The starting design is an 89-residue minibinder that lays its second and third helices against a mostly helical face of a bacterial GYD domain-containing protein.

Target sequence: MATFVLTINWTDQGIRAVKDAPKRSAAAKELAKKFGVELKEVYLTSGAHDILVIAEAPLGDHVTKFALAIGSQGNVRTSTSRAWPEAEWTKLISELP

Starting binder sequence: HSRRITRRLARRIARDLRRARGYGSLEIAAYIDVAIDAVREGDLEKAIDLVEIAIEDIRIAPDGRSPRSRAHRRYLRRIRRQLRRALAA

Predicted complex (target, then binder):
């Protein structure tokens, strides 16, 4: 299992339905399961992005397919990064030559 | 809700949902697929929520007022009515 960070911005189309966001968030968690993605944390954020998600999946392909699916209607744009929790990234650093 | 649904009714609604998947949007098709799973599990409230999200996403899209989109939403609203009736019974 690997950790991923997704940043999500509503498009002009998507913000018109912002009142549905709680229901859409619940639905997205169910949809993620079909792709083998678990949404661990979902935050509304006030900076450069609208939603931040901490997700887990076996491979990045799972998250990419999920992101394409939720973006395909034009309501959101997403960006995905692999992330390492502190225990993992401290180990990664310790293995550098 | 935990309202039990007959196996025959669940199969009929699932078939109708499969016909409603449409082409062109992975998100709409994906929500309909999750709704099918919810119907098979007997979770009619979840199925209704997912169908409602699909209807709204079709409506707010740039082509949401097109005849095809209106027909698509009309068909999904019919399925939603079936689900609501099953939930209330």
């Amino acid at each position: 299992m690997a950790t991923f960070v997704l940043t999500i911005n509503w498009t002009d189309q998507g913000i018109r339905a912002v009142k549905d966001a709680p229901k859409r968030s619940a639905a997205a968690k169910e949809l993620a399961k079909k792709f083998g993605v678990e949404l661990k944390e979902v935050y509304l954020t006030s900076g450069a992005h609208d939603i931040l998600v901490i997700a887990e999946a076996p491979l990045g392909d799972h998250v990419t397919k999920f992101a394409l699916a939720i973006g395909s209607q034009g309501n959101v744009r997403t960006s995905t990064s692999r992330a390492w929790p502190e225990a993992e990234w401290t180990k990664l650093i310790s293995e550098l030559p | 809700h935990s309202r039990r649904i007959t196996r025959r009714l669940a199969r009929r609604i699932a078939r109708d949902l499969r016909r409603a998947r449409g082409y062109g949007s992975l998100e709409i098709a994906a929500y309909i697929d999750v709704a099918i799973d919810a119907v098979r599990e007997g979770d009619l409230e979840k199925a209704i929520d997912l169908v409602e999200i699909a209807i709204e996403d079709i409506r707010i899209a740039p082509d949401g007022r097109s005849p095809r989109s209106r027909a698509h939403r009309r068909y999904l609203r019919r399925i939603r009515r079936q689900l609501r009736r099953a939930l209330a019974a």

Binder helix 2 covers the target's A27, L31 and K34, along with A69, I70, S72 and Q73. Helix 3 runs past the target's charged D20, K23, R24 and E30. Every structure and binding effect described here comes from computation, not experiment. Each variant is made from, and compared with, the best design so far, called the reference.

Would D to F at position 37 help or hurt the predicted interaction with the target?

It hurts badly. In helix 2, the binder's D37 forms a salt bridge with target K34. Phenylalanine cannot pair with that charge, and the variant has no reliable placement on the target. The lost bridge is a plausible cause, and D37 stays.

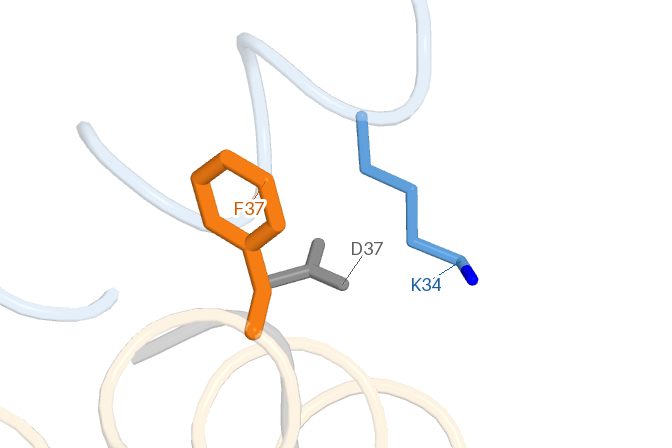
D to F at position 37 beside target K34, with the old side chain gray, the new one orange and the target residue blue. In every panel, a dashed line is a polar contact in that particular model; the description keeps to bonds found in a majority of the models.

Would a variant with E to F at position 27 and P to T at position 62 be expected to bind better or worse than the reference?

Far worse. The binder's E27, in helix 2, pairs with target R24, rests against I70 and Q73, and makes a backbone hydrogen bond with S72. Binder loop residue P62 only grazes target Q13. No dependable complex emerges. The ring may fit poorly, or the loop may need proline's stiffness, but the two effects cannot be separated.

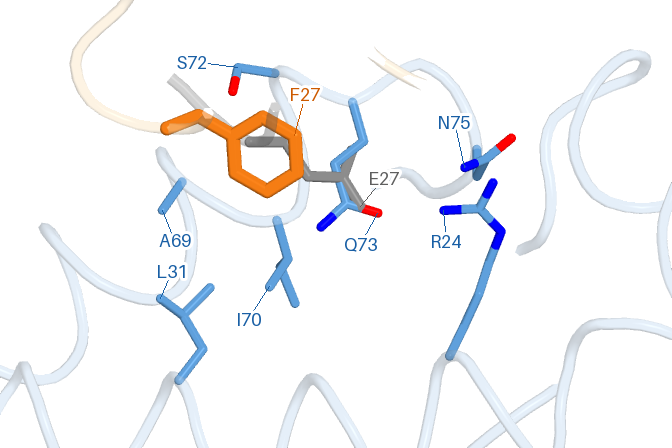
E to F at position 27, with target residues including R24, I70, S72 and Q73.

Is predicted binding gained or reduced with E to D at position 27 and D to A at position 57?

Greatly reduced. The binder's D57, in helix 3, forms a salt bridge with target R24, a hydrogen bond with N75 and a backbone hydrogen bond with Q73. Alanine removes its carboxylate, while aspartate shortens the reach of position 27. Disturbing both acidic partners of target R24 may be why the binder finds no clear seat.

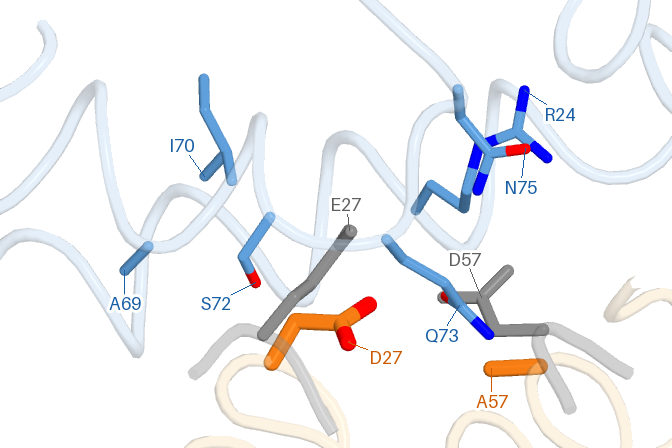
E to D at position 27 and D to A at position 57, near target R24, Q73 and N75.

Suppose E to N at position 27 and D to E at position 57 are introduced. What happens to modelled binding?

It falls sharply, and the binder's placement is again uncertain. Position 57 keeps its charge but grows longer, while position 27 becomes shorter and neutral. An acid at position 57 is thus not enough by itself, although either mutation could be responsible.

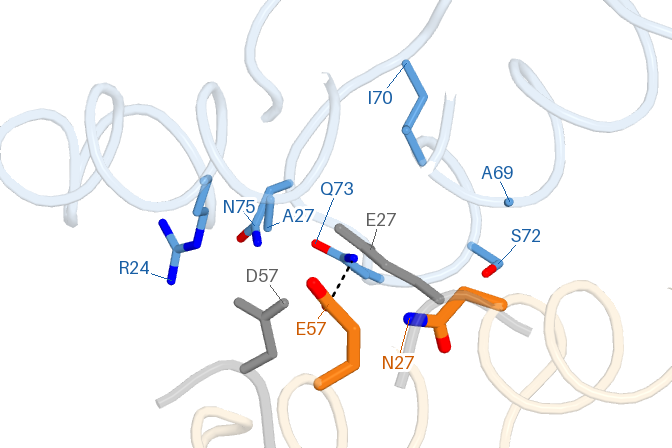
E to N at position 27 and D to E at position 57, near target R24, I70, Q73 and N75.

In what direction, if any, would Y to F at position 31 move predicted binding?

Upward. The tyrosine in binder helix 2 touches target A27, whereas phenylalanine touches both A27 and L31 of the target. Shedding the hydroxyl probably lets the ring settle more comfortably on this nonpolar patch. This variant becomes the reference.

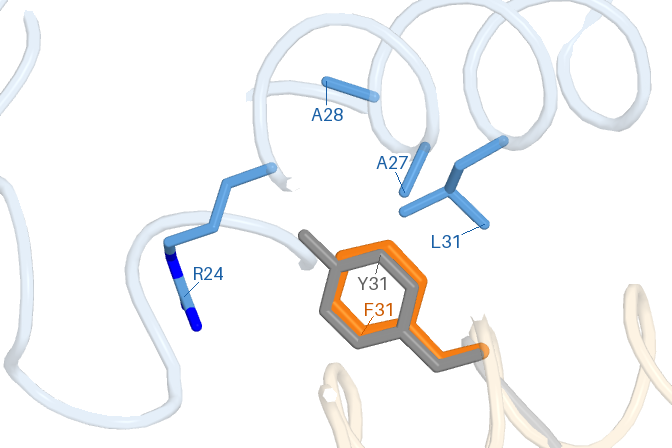
Y to F at position 31, with target R24, A27, A28 and L31.

Would I to W at position 53, together with E to F at position 56, help or hurt the computed interaction?

It hurts a great deal. In helix 3, the binder's I53 lies against target K23 and R24, and its E56 sits near the like charge of target D20. Phenylalanine would remove that repulsion, yet no trustworthy arrangement results. Two large rings may be more than this surface can accommodate.

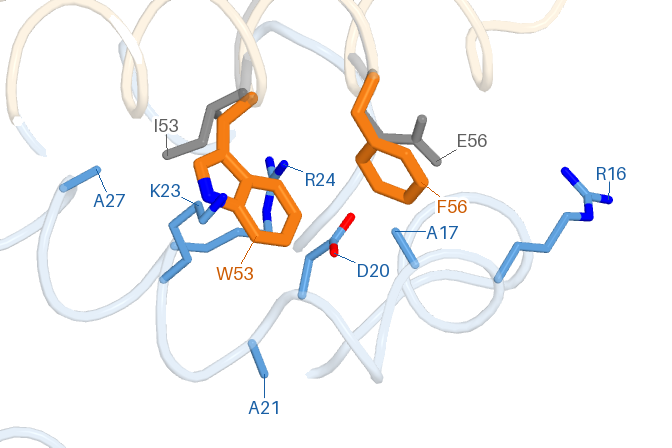
I to W at position 53 and E to F at position 56, overlaid on the earlier design's pose near target D20, K23 and R24.

Is the variant with I to T at position 53 predicted to bind better or worse than the reference?

Worse, and its position on the target is unresolved. Although target K23 and R24 have charged tips, their long hydrocarbon stems offer a greasy surface to isoleucine. The smaller, polar threonine probably suits that surface less well.

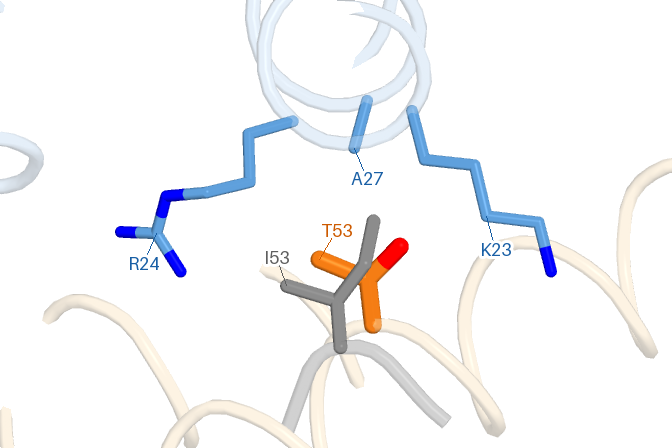
I to T at position 53, with target K23, R24 and A27.

Is computed binding gained or reduced with F to L at position 31?

Reduced. The binder's F31 spans target A27 and L31, while the leucine variant cannot be placed with any assurance. Leucine is also hydrophobic, so the ring's size or flat shape seems to matter.

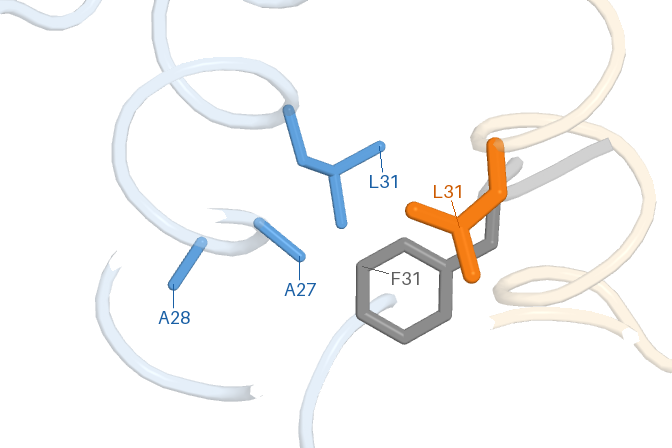
F to L at position 31, with target A27, A28 and L31.

What happens to predicted binding when A to L at position 30 is introduced?

It increases. Alanine in binder helix 2 touches only target L31, but leucine also reaches target F35, probably burying more nonpolar surface. Elsewhere, the binder's D49 gains a salt bridge with target K23. The new reference carries L30 alongside F31.

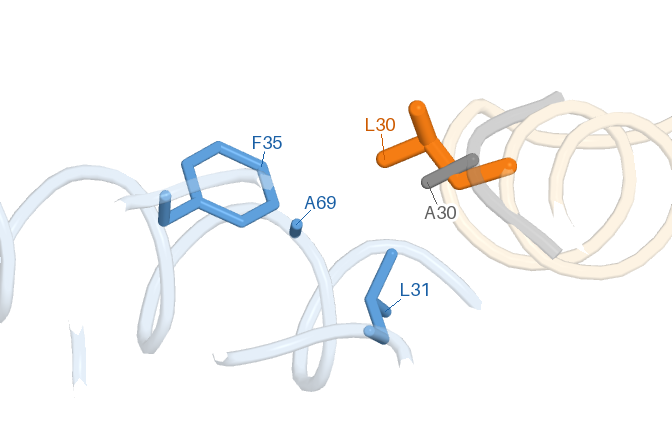
A to L at position 30, with target L31, F35 and A69.

Which way, if at all, would E to L at position 27 and I to V at position 53 move modelled binding?

Upward. In the reference, the binder's E27 no longer pairs with target R24, so its charge may be dispensable. Leucine keeps the packing against target I70 and Q73, though not the backbone hydrogen bond with S72. Valine keeps target K23 and R24 and adds A27.

Some contacts lapse: binder L26 with target A69, the bridge from binder D49 to target K23, and the packing of binder D57 against target Q73. A better nonpolar fit may outweigh these losses, but neither mutation can be credited alone. Both carry forward.

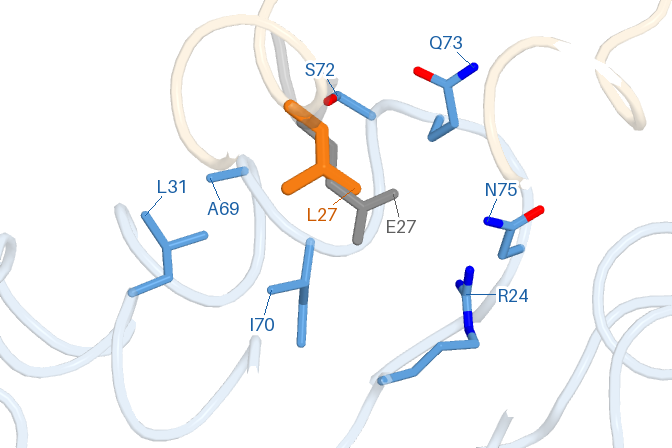
E to L at position 27, with target residues including R24, I70, S72 and Q73.

Would L to M at position 50 and I to R at position 60 help or hurt the predicted interaction?

They hurt. Both sit in helix 3. Methionine touches target A27 as leucine does, while arginine trades contact with target Q13 for contact with A17 and a salt bridge with D20. Meanwhile, binder V53 loses target R24, and binder D57 loses its hydrogen bond with target N75. The new bridge may come at the cost of more useful contacts nearby.

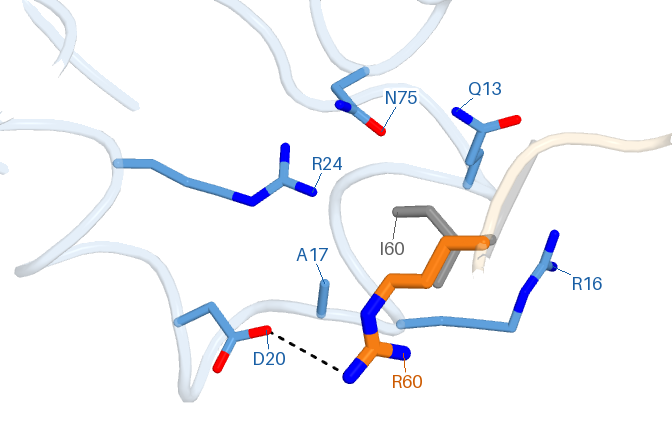
I to R at position 60, with target residues including Q13, A17 and D20.

Would the variant with F to V at position 31 be expected to bind better or worse than the reference?

Worse. Valine makes no lasting contact with the target, whereas phenylalanine covers target A27 and L31. It appears too short to cross the gap, which again points to the value of the ring.

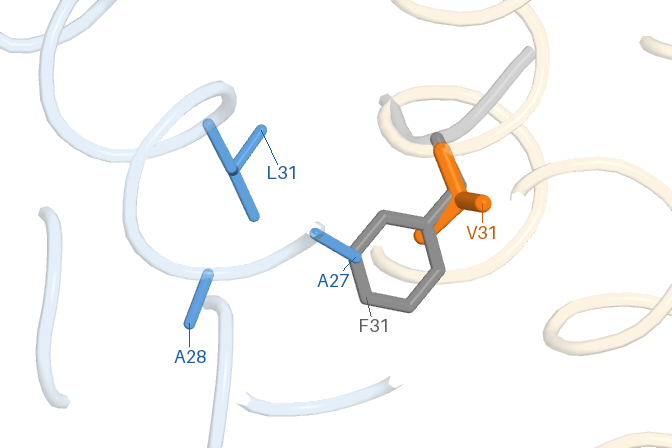
F to V at position 31, with target A27, A28 and L31.

Is modelled binding gained or reduced with V to M at position 53?

Greatly reduced. Methionine touches the same target residues as valine: K23, R24 and A27. Binder L27 loses target I70, but binder L26 regains target A69 and binder D49 regains its bridge with target K23. These contacts do not explain so large a drop.

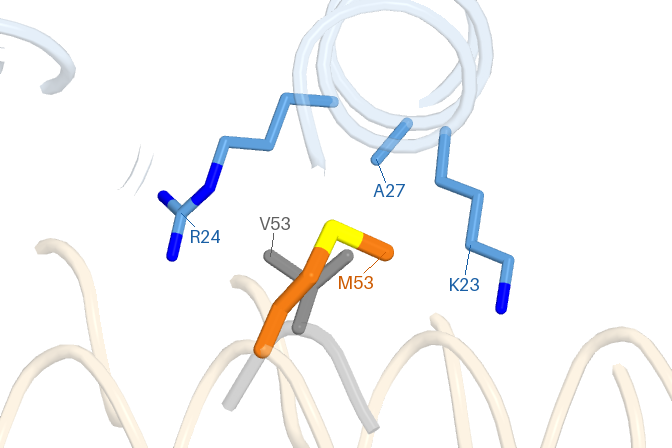
V to M at position 53, with target K23, R24 and A27.

Suppose L to F at position 50 is combined with V to Q at position 53. What happens to predicted binding?

It decreases steeply, with no convincing bound arrangement. The binder's L50 and V53 both sit against the small target A27. A bulky ring and a longer polar side chain may crowd this close approach, though their separate effects are unknown.

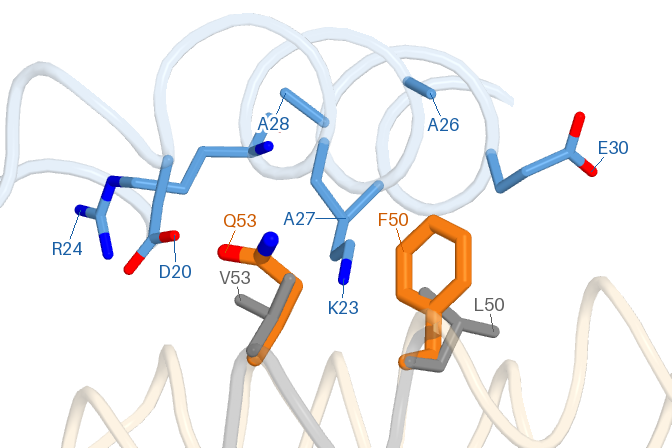
L to F at position 50 and V to Q at position 53, overlaid on the earlier design's pose near target K23, R24 and A27.

In what direction, if any, would D to N at position 49 and E to S at position 56 move computed binding?

Upward. In helix 3, the binder's N49 still leans on target K23 and adds a hydrogen bond to its backbone. Binder S56 replaces a like-charge encounter with target D20 by a hydrogen bond. Binder D57 also packs against target Q73 again, while losing their backbone hydrogen bond. Neutral donors seem to suit this stretch better than acids, and both mutations enter the reference.

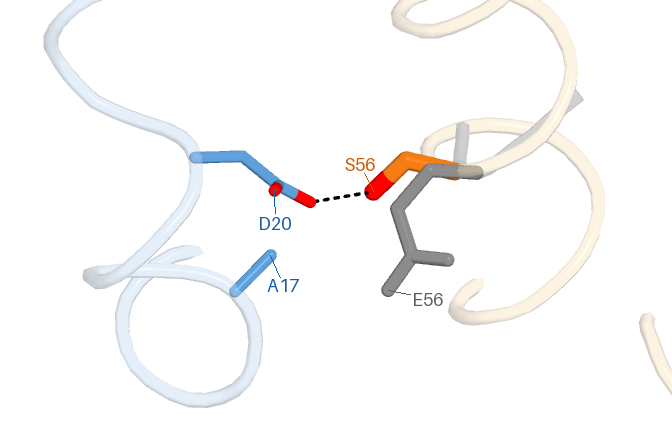
E to S at position 56, with target A17 and D20.

Would N to D at position 49 and R to A at position 59 help or hurt the modelled interaction?

They hurt. Aspartate cannot donate the hydrogen bond to the backbone of target K23 and now only brushes that residue. Alanine gives up the faint contact between binder R59, in helix 3, and target D20. Binder D57 recovers its backbone hydrogen bond with target Q73. The result suggests that binder N49 matters, although position 59 may contribute, and the reference stands.

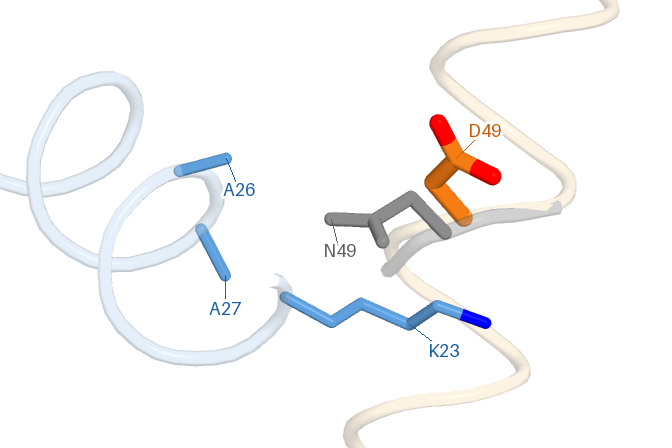
N to D at position 49, with target K23, A26 and A27.

The best design overall combines E to L at position 27, A to L at position 30, Y to F at position 31, D to N at position 49, I to V at position 53 and E to S at position 56. It is predicted to bind far better than the starting design, and its interface is modelled with confidence.

Final binder sequence: HSRRITRRLARRIARDLRRARGYGSLLIALFIDVAIDAVREGDLEKAINLVEVAISDIRIAPDGRSPRSRAHRRYLRRIRRQLRRALAA

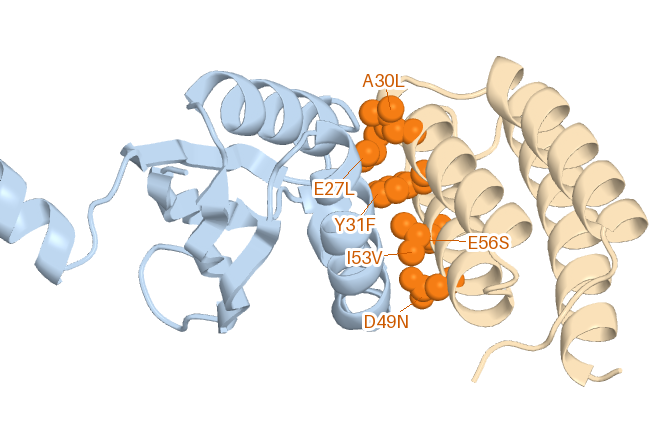
The whole final complex, with the target pale blue, the binder pale orange and the side chains that differ from the start as orange spheres.

Against this target, the predictions favor a nonpolar face on binder helix 2: leucine at position 27 against target I70 and Q73, leucine at 30 reaching target L31 and F35, and phenylalanine at 31 across target A27 and L31. On helix 3, they favor leucine at 50 and a compact, nonpolar valine at 53, flanked by neutral hydrogen-bond donors at 49 and 56 for the target's K23 backbone and D20.

The favored design also keeps its salt bridges, from binder D37, K46, E52 and D57 to target K34, E30, K23 and R24 respectively, although positions 46 and 52 are untested. The predictions argue against smaller aliphatic residues at binder position 31, phenylalanine at 37, and long, bulky or polar side chains at 53. Less directly, since the evidence comes from paired mutations, they discourage acids at 49 and 56 and any disturbance of binder D57's hold on target R24 and N75.